Client: My target is the bacterial ribonuclease VapC, and I have a 64-residue minibinder for it.

Target sequence: MISLDTTFLIDLQREMAGTGVGPASRWLTENEEDCGVCAICLGELAEGLPQPDHPVLDYLLQRFVLLPVDRSVALSYGKLVRLLRSRGKLIGTNDLWIAATALAHGIPLLTRNLEELRQVPGLRVMTY

Starting binder: SLKRELREELREFMERQQAIYRARRRADGDDDDDDDDEEADLFAAILAHMLELRDRLIRAARQQ

Modelled complex:
């Protein structure tokens, strides 16, 4: 399983809505792994839509596995915050929750933000 | 290859669906109550087709 981040979901929506086949749609069509979407990424996508209950969110959840924030994710987040704070690293709160979700599931994260997310110890980061 | 054939099929499908969507928007000329439903239908059709193509790729790989 591979966790899809907000940058991927935005690119995918743009390609389907009008720009045509591009890196996100090509990656999705050619990828053999199941895909997950963490709750924070879903919220970030919803923030950018014309309405917060846009039907596209329901279609995404019918095809991709929702990765909720549960106890395992919350504990992973706490460990990650303590570790990065001790190293003086600054990563945005939402990116930390997204990373913590991927770490708790033991799965890679697919993103366009390689440089920032590679600062997260133990996180496997993929791009498209 | 199979991957190249599937990319071309996807391109043609997306172009067809996007053309249908654009034609409907031009005919309406309006903004918006049901335009979100039409965009969602476009998204659903293309996403479903992409995942169908992906499943064909996976099935072909397992038969080898």
């Amino acid at each position: 399983m591979i966790s899809l981040d907000t940058t991927f979901l935005i690119d995918l929506q743009r390609e389907m809505a009008g720009t045509g086949v591009g890196p996100a749609s090509r990656w999705l069509t050619e990828n053999e792994e199941d895909c997950g979407v963490c709750a924070i990424c879903l919220g970030e996508l919803a923030e950018g839509l014309p309405q917060p209950d846009h039907p596209v969110l329901d279609y995404l959840l019918q095809r991709f596995v929702l990765l909720p924030v549960d106890r395992s994710v919350a504990l992973s987040y706490g460990k990650l915050v303590r570790l990065l704070r001790s190293r003086g690293k600054l990563i945005g709160t939402n990116d930390l929750w997204i990373a913590a979700t991927a770490l708790a599931h033991g799965i890679p994260l697919l993103t366009r933000n390689l440089e920032e997310l590679r600062q997260v110890p133990g996180l496997r980061v993929m791009t498209y | 290859s199979l991957k190249r054939e599937l990319r071309e099929e996807l391109r043609e499908f997306m172009e067809r669906q996007q053309a249908i969507y654009r034609a409907r928007r031009r005919a309406d000329g309006d903004d918006d109550d049901d335009d979100d439903d039409e965009e969602a239908d476009l998204f659903a059709a293309i996403l479903a087709h992409m995942l169908e193509l992906r499943d064909r790729l996976i099935r072909a790989a397992r038969q080898q």

What is the site like?

Consultant: It spans several target helices and loops, with hydrophobic residues such as Met16, Leu28, Val56 and Tyr59 and an acidic stretch from Glu30 to Asp34. The binder's second helix makes most of the contacts. The structures here are models, and every effect on binding is a prediction drawn from them.

Client: I'm considering ordering A40L. The binder's Ala40, in helix 2, rests on target Pro55. Does this mutant bind better or worse than the starting baseline?

Consultant: Worse; predicted binding drops. No reliable pose emerges, perhaps because leucine needs more room than this spot offers.

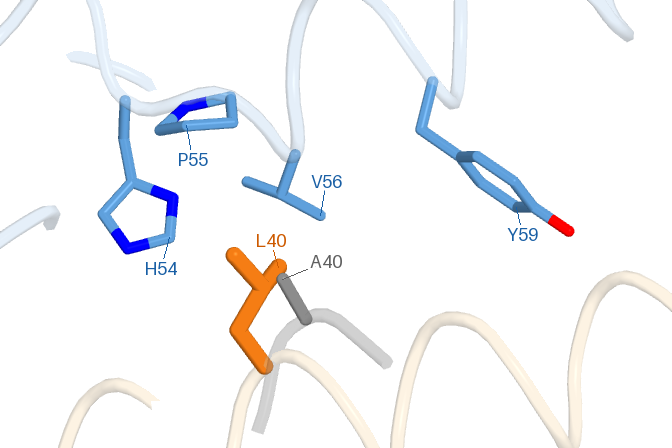
A40L near target His54, Pro55, Val56 and Tyr59, with the old side chain gray, the new one orange and target residues blue. These views use one predicted model apiece and draw its polar contacts as dashes; the text goes by what most predictions agree on, which may be fewer bonds.

Client: Is the effect of E39F positive, negative or null? Glu39, in helix 2, only grazes target Ala17 and His54.

Consultant: Strongly positive, as modeled. Phe39 lies against target Gln13, Ala17 and Val56, probably burying surface that a charged glutamate covers poorly. This mutant becomes the baseline.

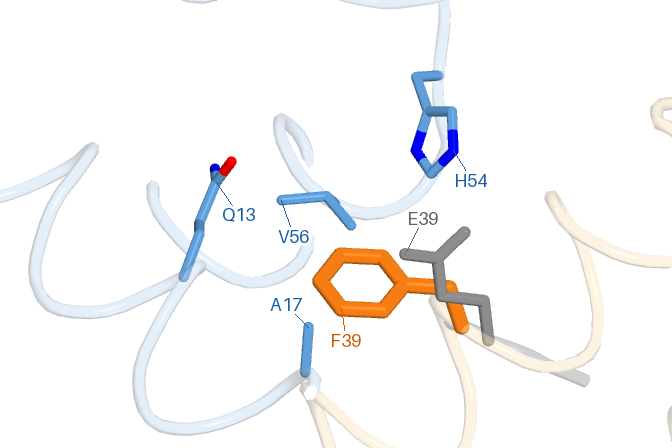
E39F with target Gln13, Ala17, His54 and Val56.

Client: My colleague thinks D37Q/A44L binds more poorly. In helix 2, Asp37 has no lasting contact and Ala44 touches target Tyr59. Is that so?

Consultant: No, it is predicted to bind more strongly. Gln37 hydrogen-bonds to target Gln51, Leu44 reaches Pro55, Val56 and Tyr59, and binder Asp41 gains a hydrogen bond to target His54. Fuller hydrophobic packing may help, but neither replacement can be credited alone. Both enter the baseline.

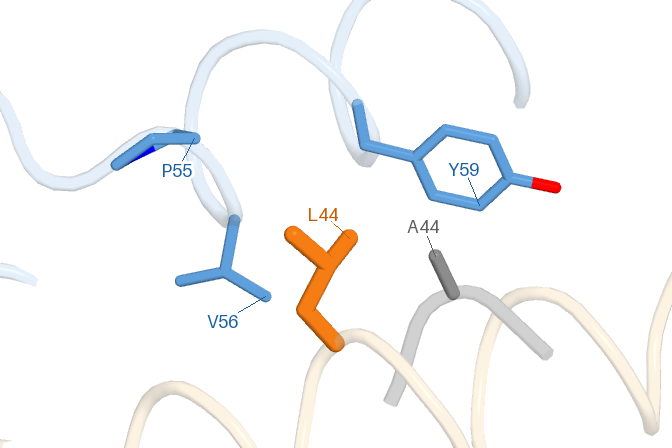
A44L with target Pro55, Val56 and Tyr59.

Client: Does M14Y/R54Q weaken or strengthen the grip? Met14, in helix 1, covers target Gly20 and Val21. Arg54, in helix 2, touches target Thr29, sits near Arg63 and hydrogen-bonds to the backbone of Asn31 and Glu33.

Consultant: It weakens the computed grip sharply, leaving no dependable pose. Tyrosine may crowd the target loop, or glutamine may fall short of arginine's partners.

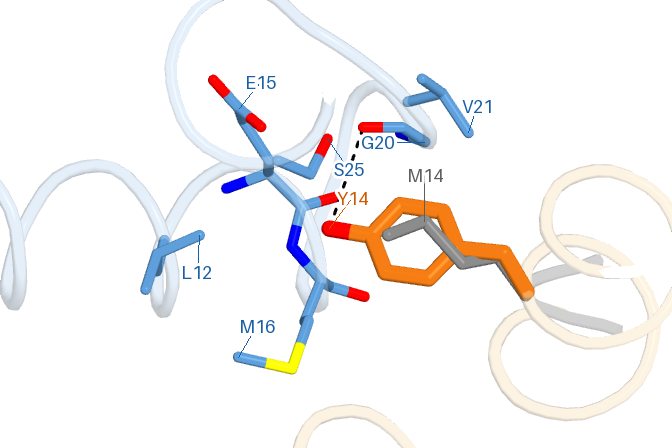
M14Y with target Met16, Gly20 and Val21.

Client: Would Q18K/L51K be a better or worse order? Gln18, in helix 1, hydrogen-bonds to the backbone of target Glu15 and Met16. Leu51, in helix 2, meets target Leu28, Arg63 and Phe64.

Consultant: Much worse by prediction, with no trustworthy pose. Lys51 would put a positive charge among hydrophobic groups and beside target Arg63, while Lys18 may disturb the backbone bonds.

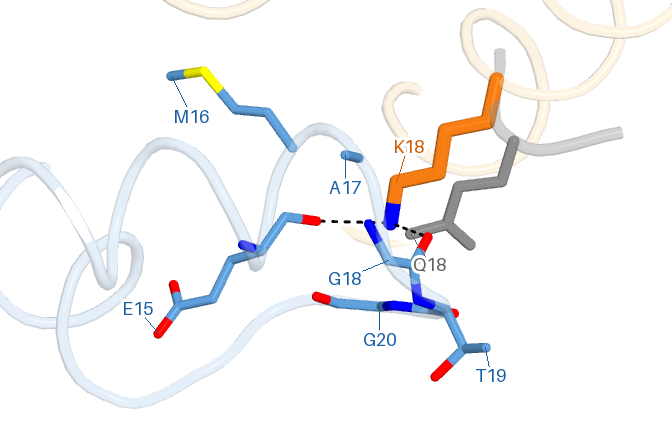
Q18K with target Glu15, Met16 and Gly18.

Client: What sign does M50I/D55E have? In helix 2, Met50 contacts target Leu12, Ser25 and Leu28, and Asp55 forms a salt bridge with target Arg63.

Consultant: Null, in the models. Ile50 trades target Leu12 for Thr29, and Glu55 finds no regular partner. The salt bridge seems dispensable, unless the replacements offset each other. The baseline stays.

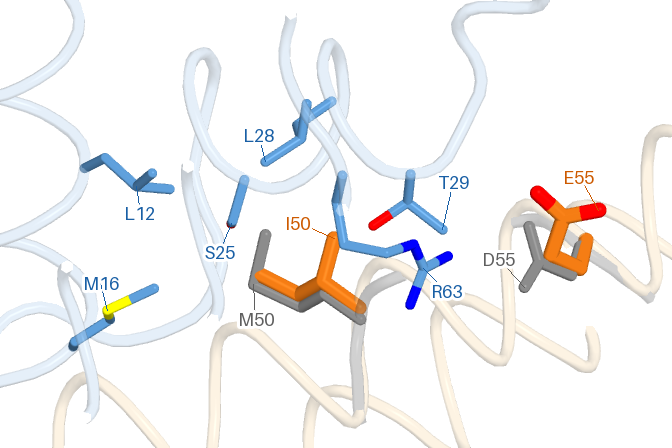
M50I/D55E with target Leu12, Ser25, Leu28, Thr29 and Arg63.

Client: Is my colleague right that F39R binds more poorly? Phe39 currently lies on target Gln13 and Ala17.

Consultant: Yes, predicted binding falls steeply. Arg39 keeps only Ala17, and binder Gln18 loses its backbone hydrogen bonds. With both glutamate and arginine trailing phenylalanine, this patch appears to prefer an uncharged, hydrophobic side chain.

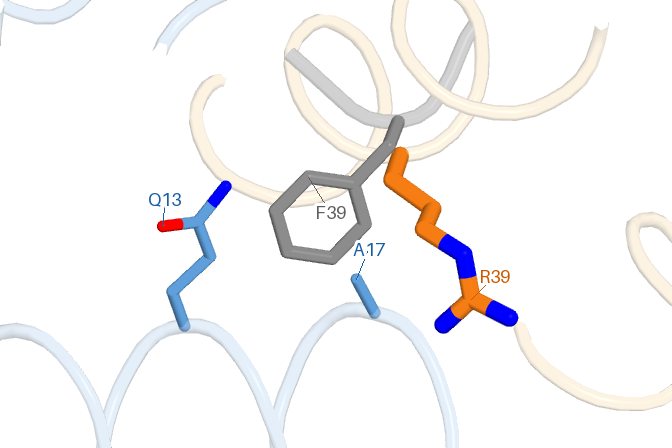
F39R with target Gln13 and Ala17.

Client: Does Q18K alone loosen or tighten the hold? Gln18 touches target Met16 and bonds to its backbone and that of Glu15.

Consultant: It loosens the modeled hold. Lys18 still touches Met16 but bonds to the backbone of target Gly18 instead, apparently a poor substitute for the amide's two links. The drop is milder than with Q18K/L51K, suggesting that Lys51 adds its own harm.

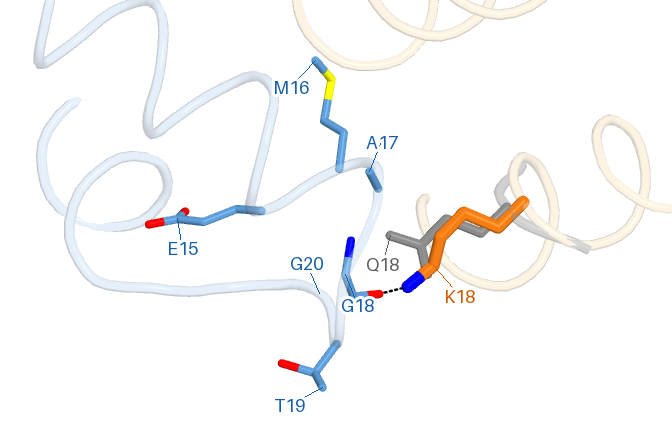
Q18K with target Glu15, Met16 and Gly18.

Client: Should I order A40N? In the baseline, Ala40 nestles against target Pro50 and His54.

Consultant: Binding is expected to drop. Asn40 merely brushes target Pro50, Gln51, Asp53 and Val56, and binder Asp41 loses its bond to His54. Since leucine also fares worse, size is a likelier problem than polarity.

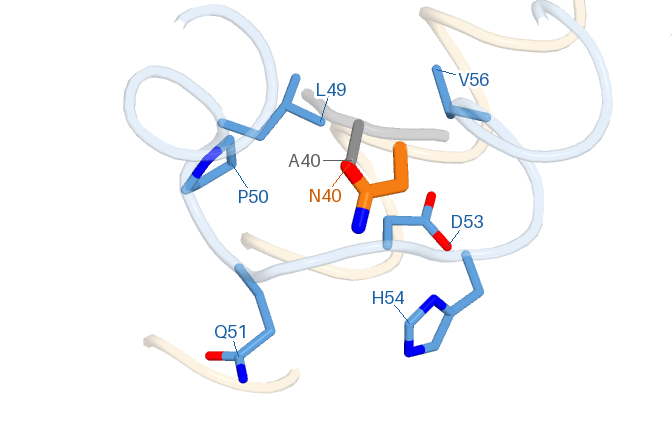
A40N with target Pro50, Gln51, Asp53, His54 and Val56.

Client: Is Q18M/L57E positive, negative or null? Gln18 has those two backbone bonds, and Leu57, in helix 2, leans on target Glu30.

Consultant: Strongly negative in the predictions, without a credible pose. Methionine cannot reproduce the amide's hydrogen bonds, and Glu57 would face another acid. Either could be responsible.

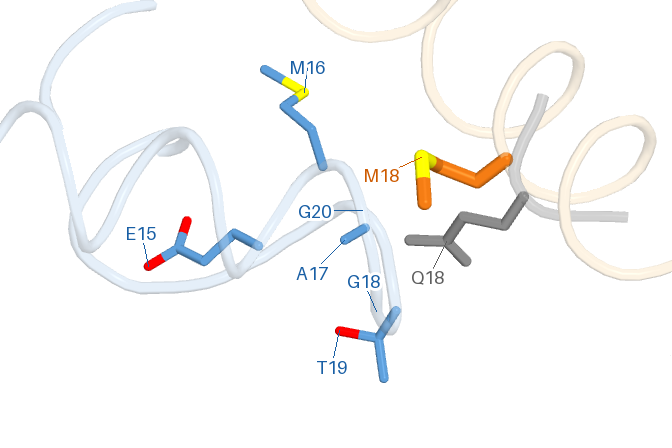
Q18M with target Glu15, Met16 and Gly18.

Client: My colleague expects poorer binding from L6V/L51M. Leu6, in helix 1, has no consistent contact, while Leu51 sits against target Leu28, Arg63 and Phe64. Do you agree?

Consultant: No, computed binding improves. Met51 keeps those partners and adds target Tyr59, while Val6 just skims Thr29. Flexible methionine may fit this hollow better, though its contribution is not isolated. Both replacements join the baseline.

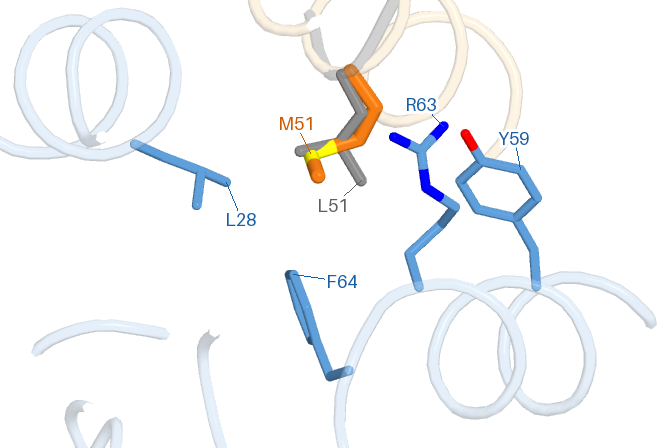
L51M with target Leu28, Tyr59, Arg63 and Phe64.

Client: Does R7K/R22A strengthen or weaken the grip? In helix 1, Arg7 lies along target Arg26 and forms a salt bridge with Glu30, while Arg22 grazes target Ala17 and Gly18.

Consultant: It greatly weakens the predicted grip. Lys7 keeps the salt bridge but leaves Arg26, Ala22 has no stable contact, and binder Leu57 slips off target Glu30. Arginine's broad, flat end may matter, but these changes do not clearly explain so large a loss.

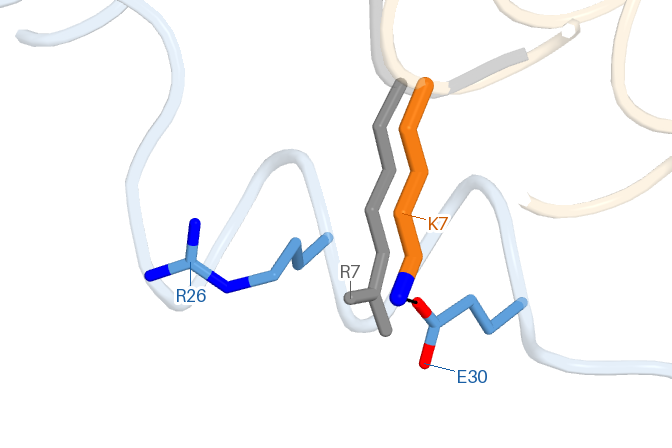
R7K with target Arg26 and Glu30.

Client: Is D36A/A48K a better or worse buy? In helix 2, Asp36 touches target Pro50 and Ala48 touches target Tyr59.

Consultant: Neither; modeled binding is about the same. Both contacts persist, suggesting that neither depends on a particular side chain. The baseline is unchanged.

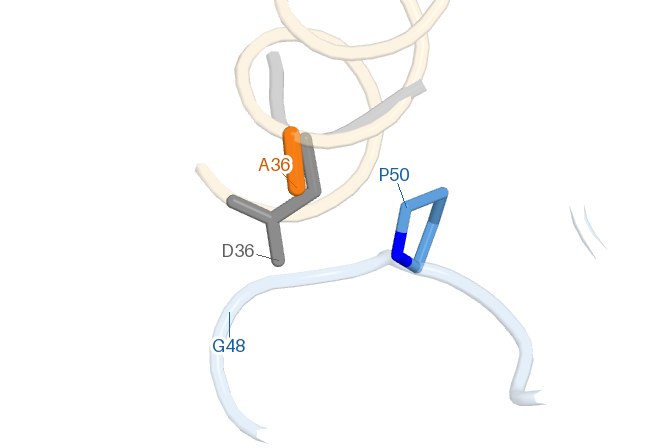
D36A with target Gly48 and Pro50.

Client: Which way does L57I move affinity? Leu57 now rests on target Thr29 and Glu30.

Consultant: The predicted effect is null. Ile57 keeps Glu30 but not Thr29, so a similar hydrophobic side chain seems to suffice. Leucine stays in the baseline.

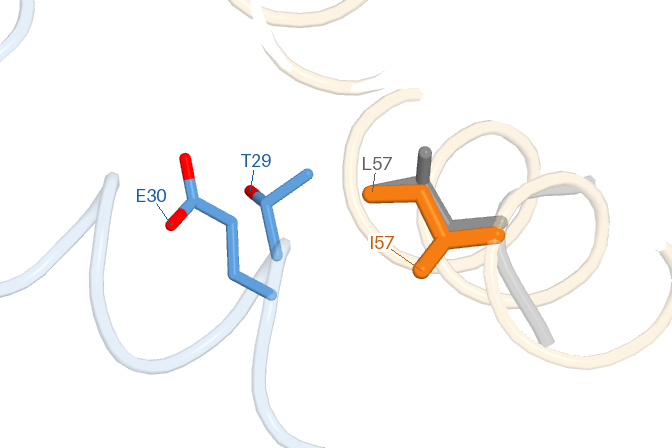
L57I with target Thr29 and Glu30.

Client: Does D36A/F39R bind more poorly, as my colleague suspects? Asp36 meets target Pro50, and Phe39 covers Gln13 and Ala17.

Consultant: Yes, the models agree with your colleague. Ala36 scarcely reaches Pro50, and Arg39 scarcely reaches Ala17. Losing the ring is the likely cause, since F39R hurts alone and D36A is tolerated alongside A48K.

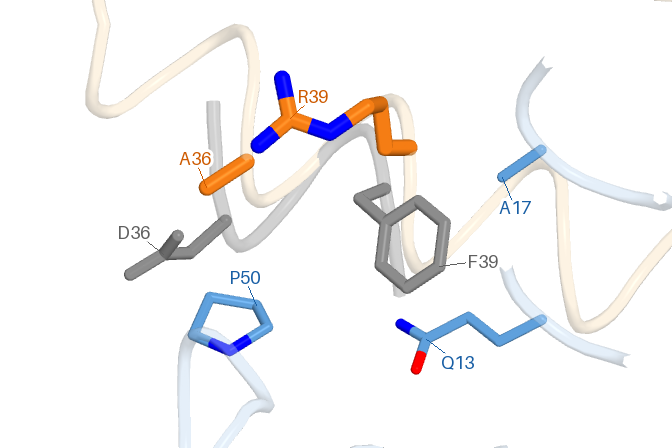
D36A/F39R with target Gln13, Ala17 and Pro50.

Client: What does M50I/L57I do to the grip? Met50 contacts target Leu12, Ser25 and Leu28, and Leu57 contacts Thr29 and Glu30.

Consultant: The computed grip is essentially unchanged. Ile50 again swaps Leu12 for Thr29, and Ile57 holds both partners. Each spot appears to accept some variation in hydrophobic shape. Neither replacement is kept.

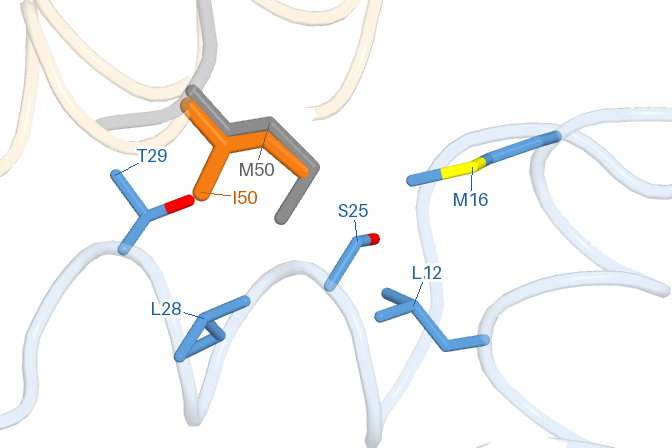
M50I with target Leu12, Ser25, Leu28 and Thr29.

Client: Would you order Q17E/A48K over the baseline? Gln17, in helix 1, has no persistent target contact, and Ala48 touches target Tyr59.

Consultant: No, expected binding is worse. Glu17 still has no partner and Lys48 still touches Tyr59, so their contacts do not explain it. A48K is tolerated with D36A, which casts suspicion on the added negative charge without proving it.

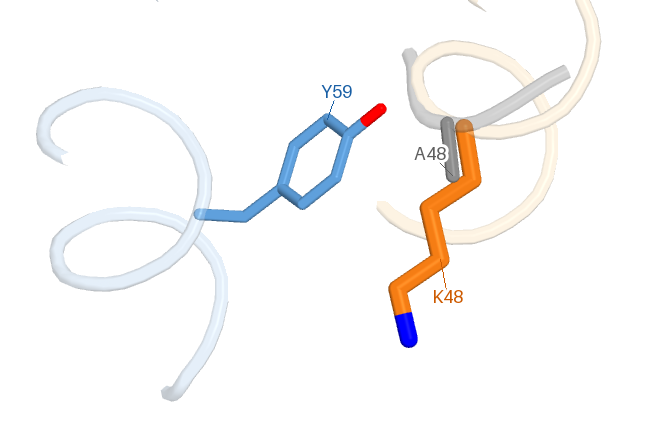
A48K with target Tyr59.

Client: Is A40T/D55Y positive, negative or null? Ala40 fits against target Pro50 and His54, and Asp55 pairs with Arg63.

Consultant: Negative, by prediction. Thr40 shifts to target Pro55, Tyr55 has no regular contact, and binder Asp41 loses its bond to His54. That fits the other enlargements of Ala40, although D55Y may contribute.

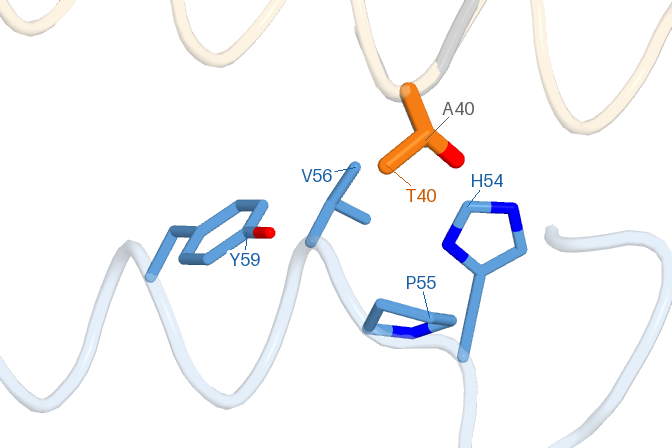
A40T with target His54, Pro55, Val56 and Tyr59, the old binder overlaid on the new pose.

Client: My colleague thinks R54T binds more poorly. Arg54 lies on target Thr29, near Arg63, and bonds to the backbone of Asn31 and Glu33. Your opinion?

Consultant: Your colleague is right; predicted binding is far weaker. Thr54 only brushes Thr29, and binder Gln18 also loses its backbone bonds. Arginine's reach and hydrogen-bond donors probably anchor this end, which would also fit the M14Y/R54Q result.

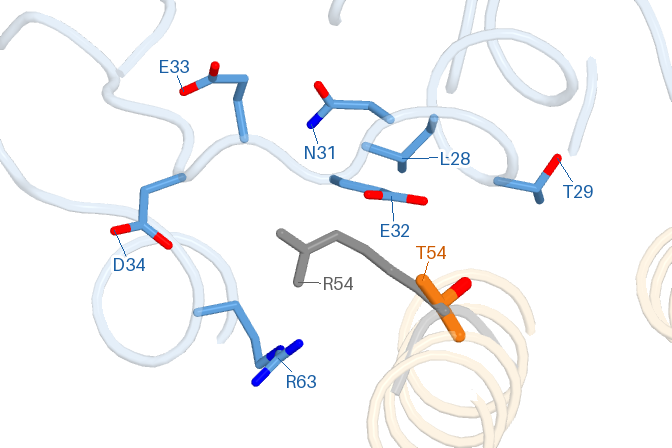
R54T with target Thr29, Asn31, Glu33 and Arg63.

Client: Which design comes out best overall?

Consultant: The one carrying L6V/D37Q/E39F/A44L/L51M. It has a confidently modeled interface and is predicted to bind far better than the starting binder.

Final sequence: SLKREVREELREFMERQQAIYRARRRADGDDDDDDDQEFADLFLAILAHMMELRDRLIRAARQQ

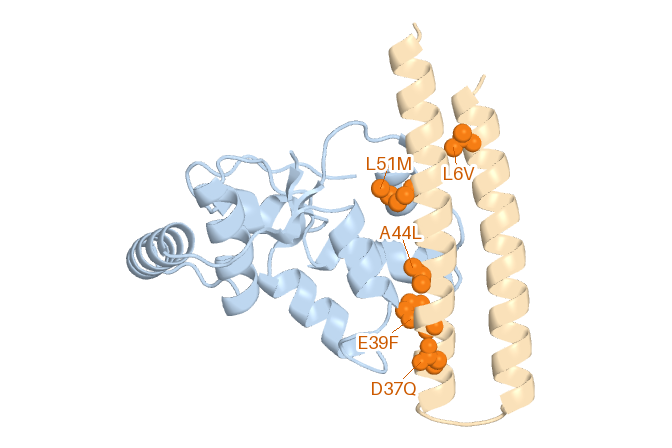
The final complex, with the target pale blue, the binder pale orange and side chains that differ from the start as orange spheres.

Client: So what does this target want from a binder?

Consultant: The predictions favor a hydrophobic face on helix 2. Phe39 against target Gln13 and Ala17 is the clearest gain. Leu44 and Met51, each introduced with another replacement, pack around target Tyr59, while binder Phe43 and Leu47, never varied, line the same face. Position 40 does best with little alanine, and positions 50 and 57 tolerate isoleucine.

They also favor polar anchors on the target's backbone: Gln18 to Glu15 and Met16, and Arg54 to Asn31 and Glu33. Keep Arg7 and Arg22 as well, since replacing them together is costly. Avoid charge at 39, bulk at 40, lysine at 18 and a short side chain at 54. On less direct evidence, avoid lysine at 51 and glutamate at 17 or 57.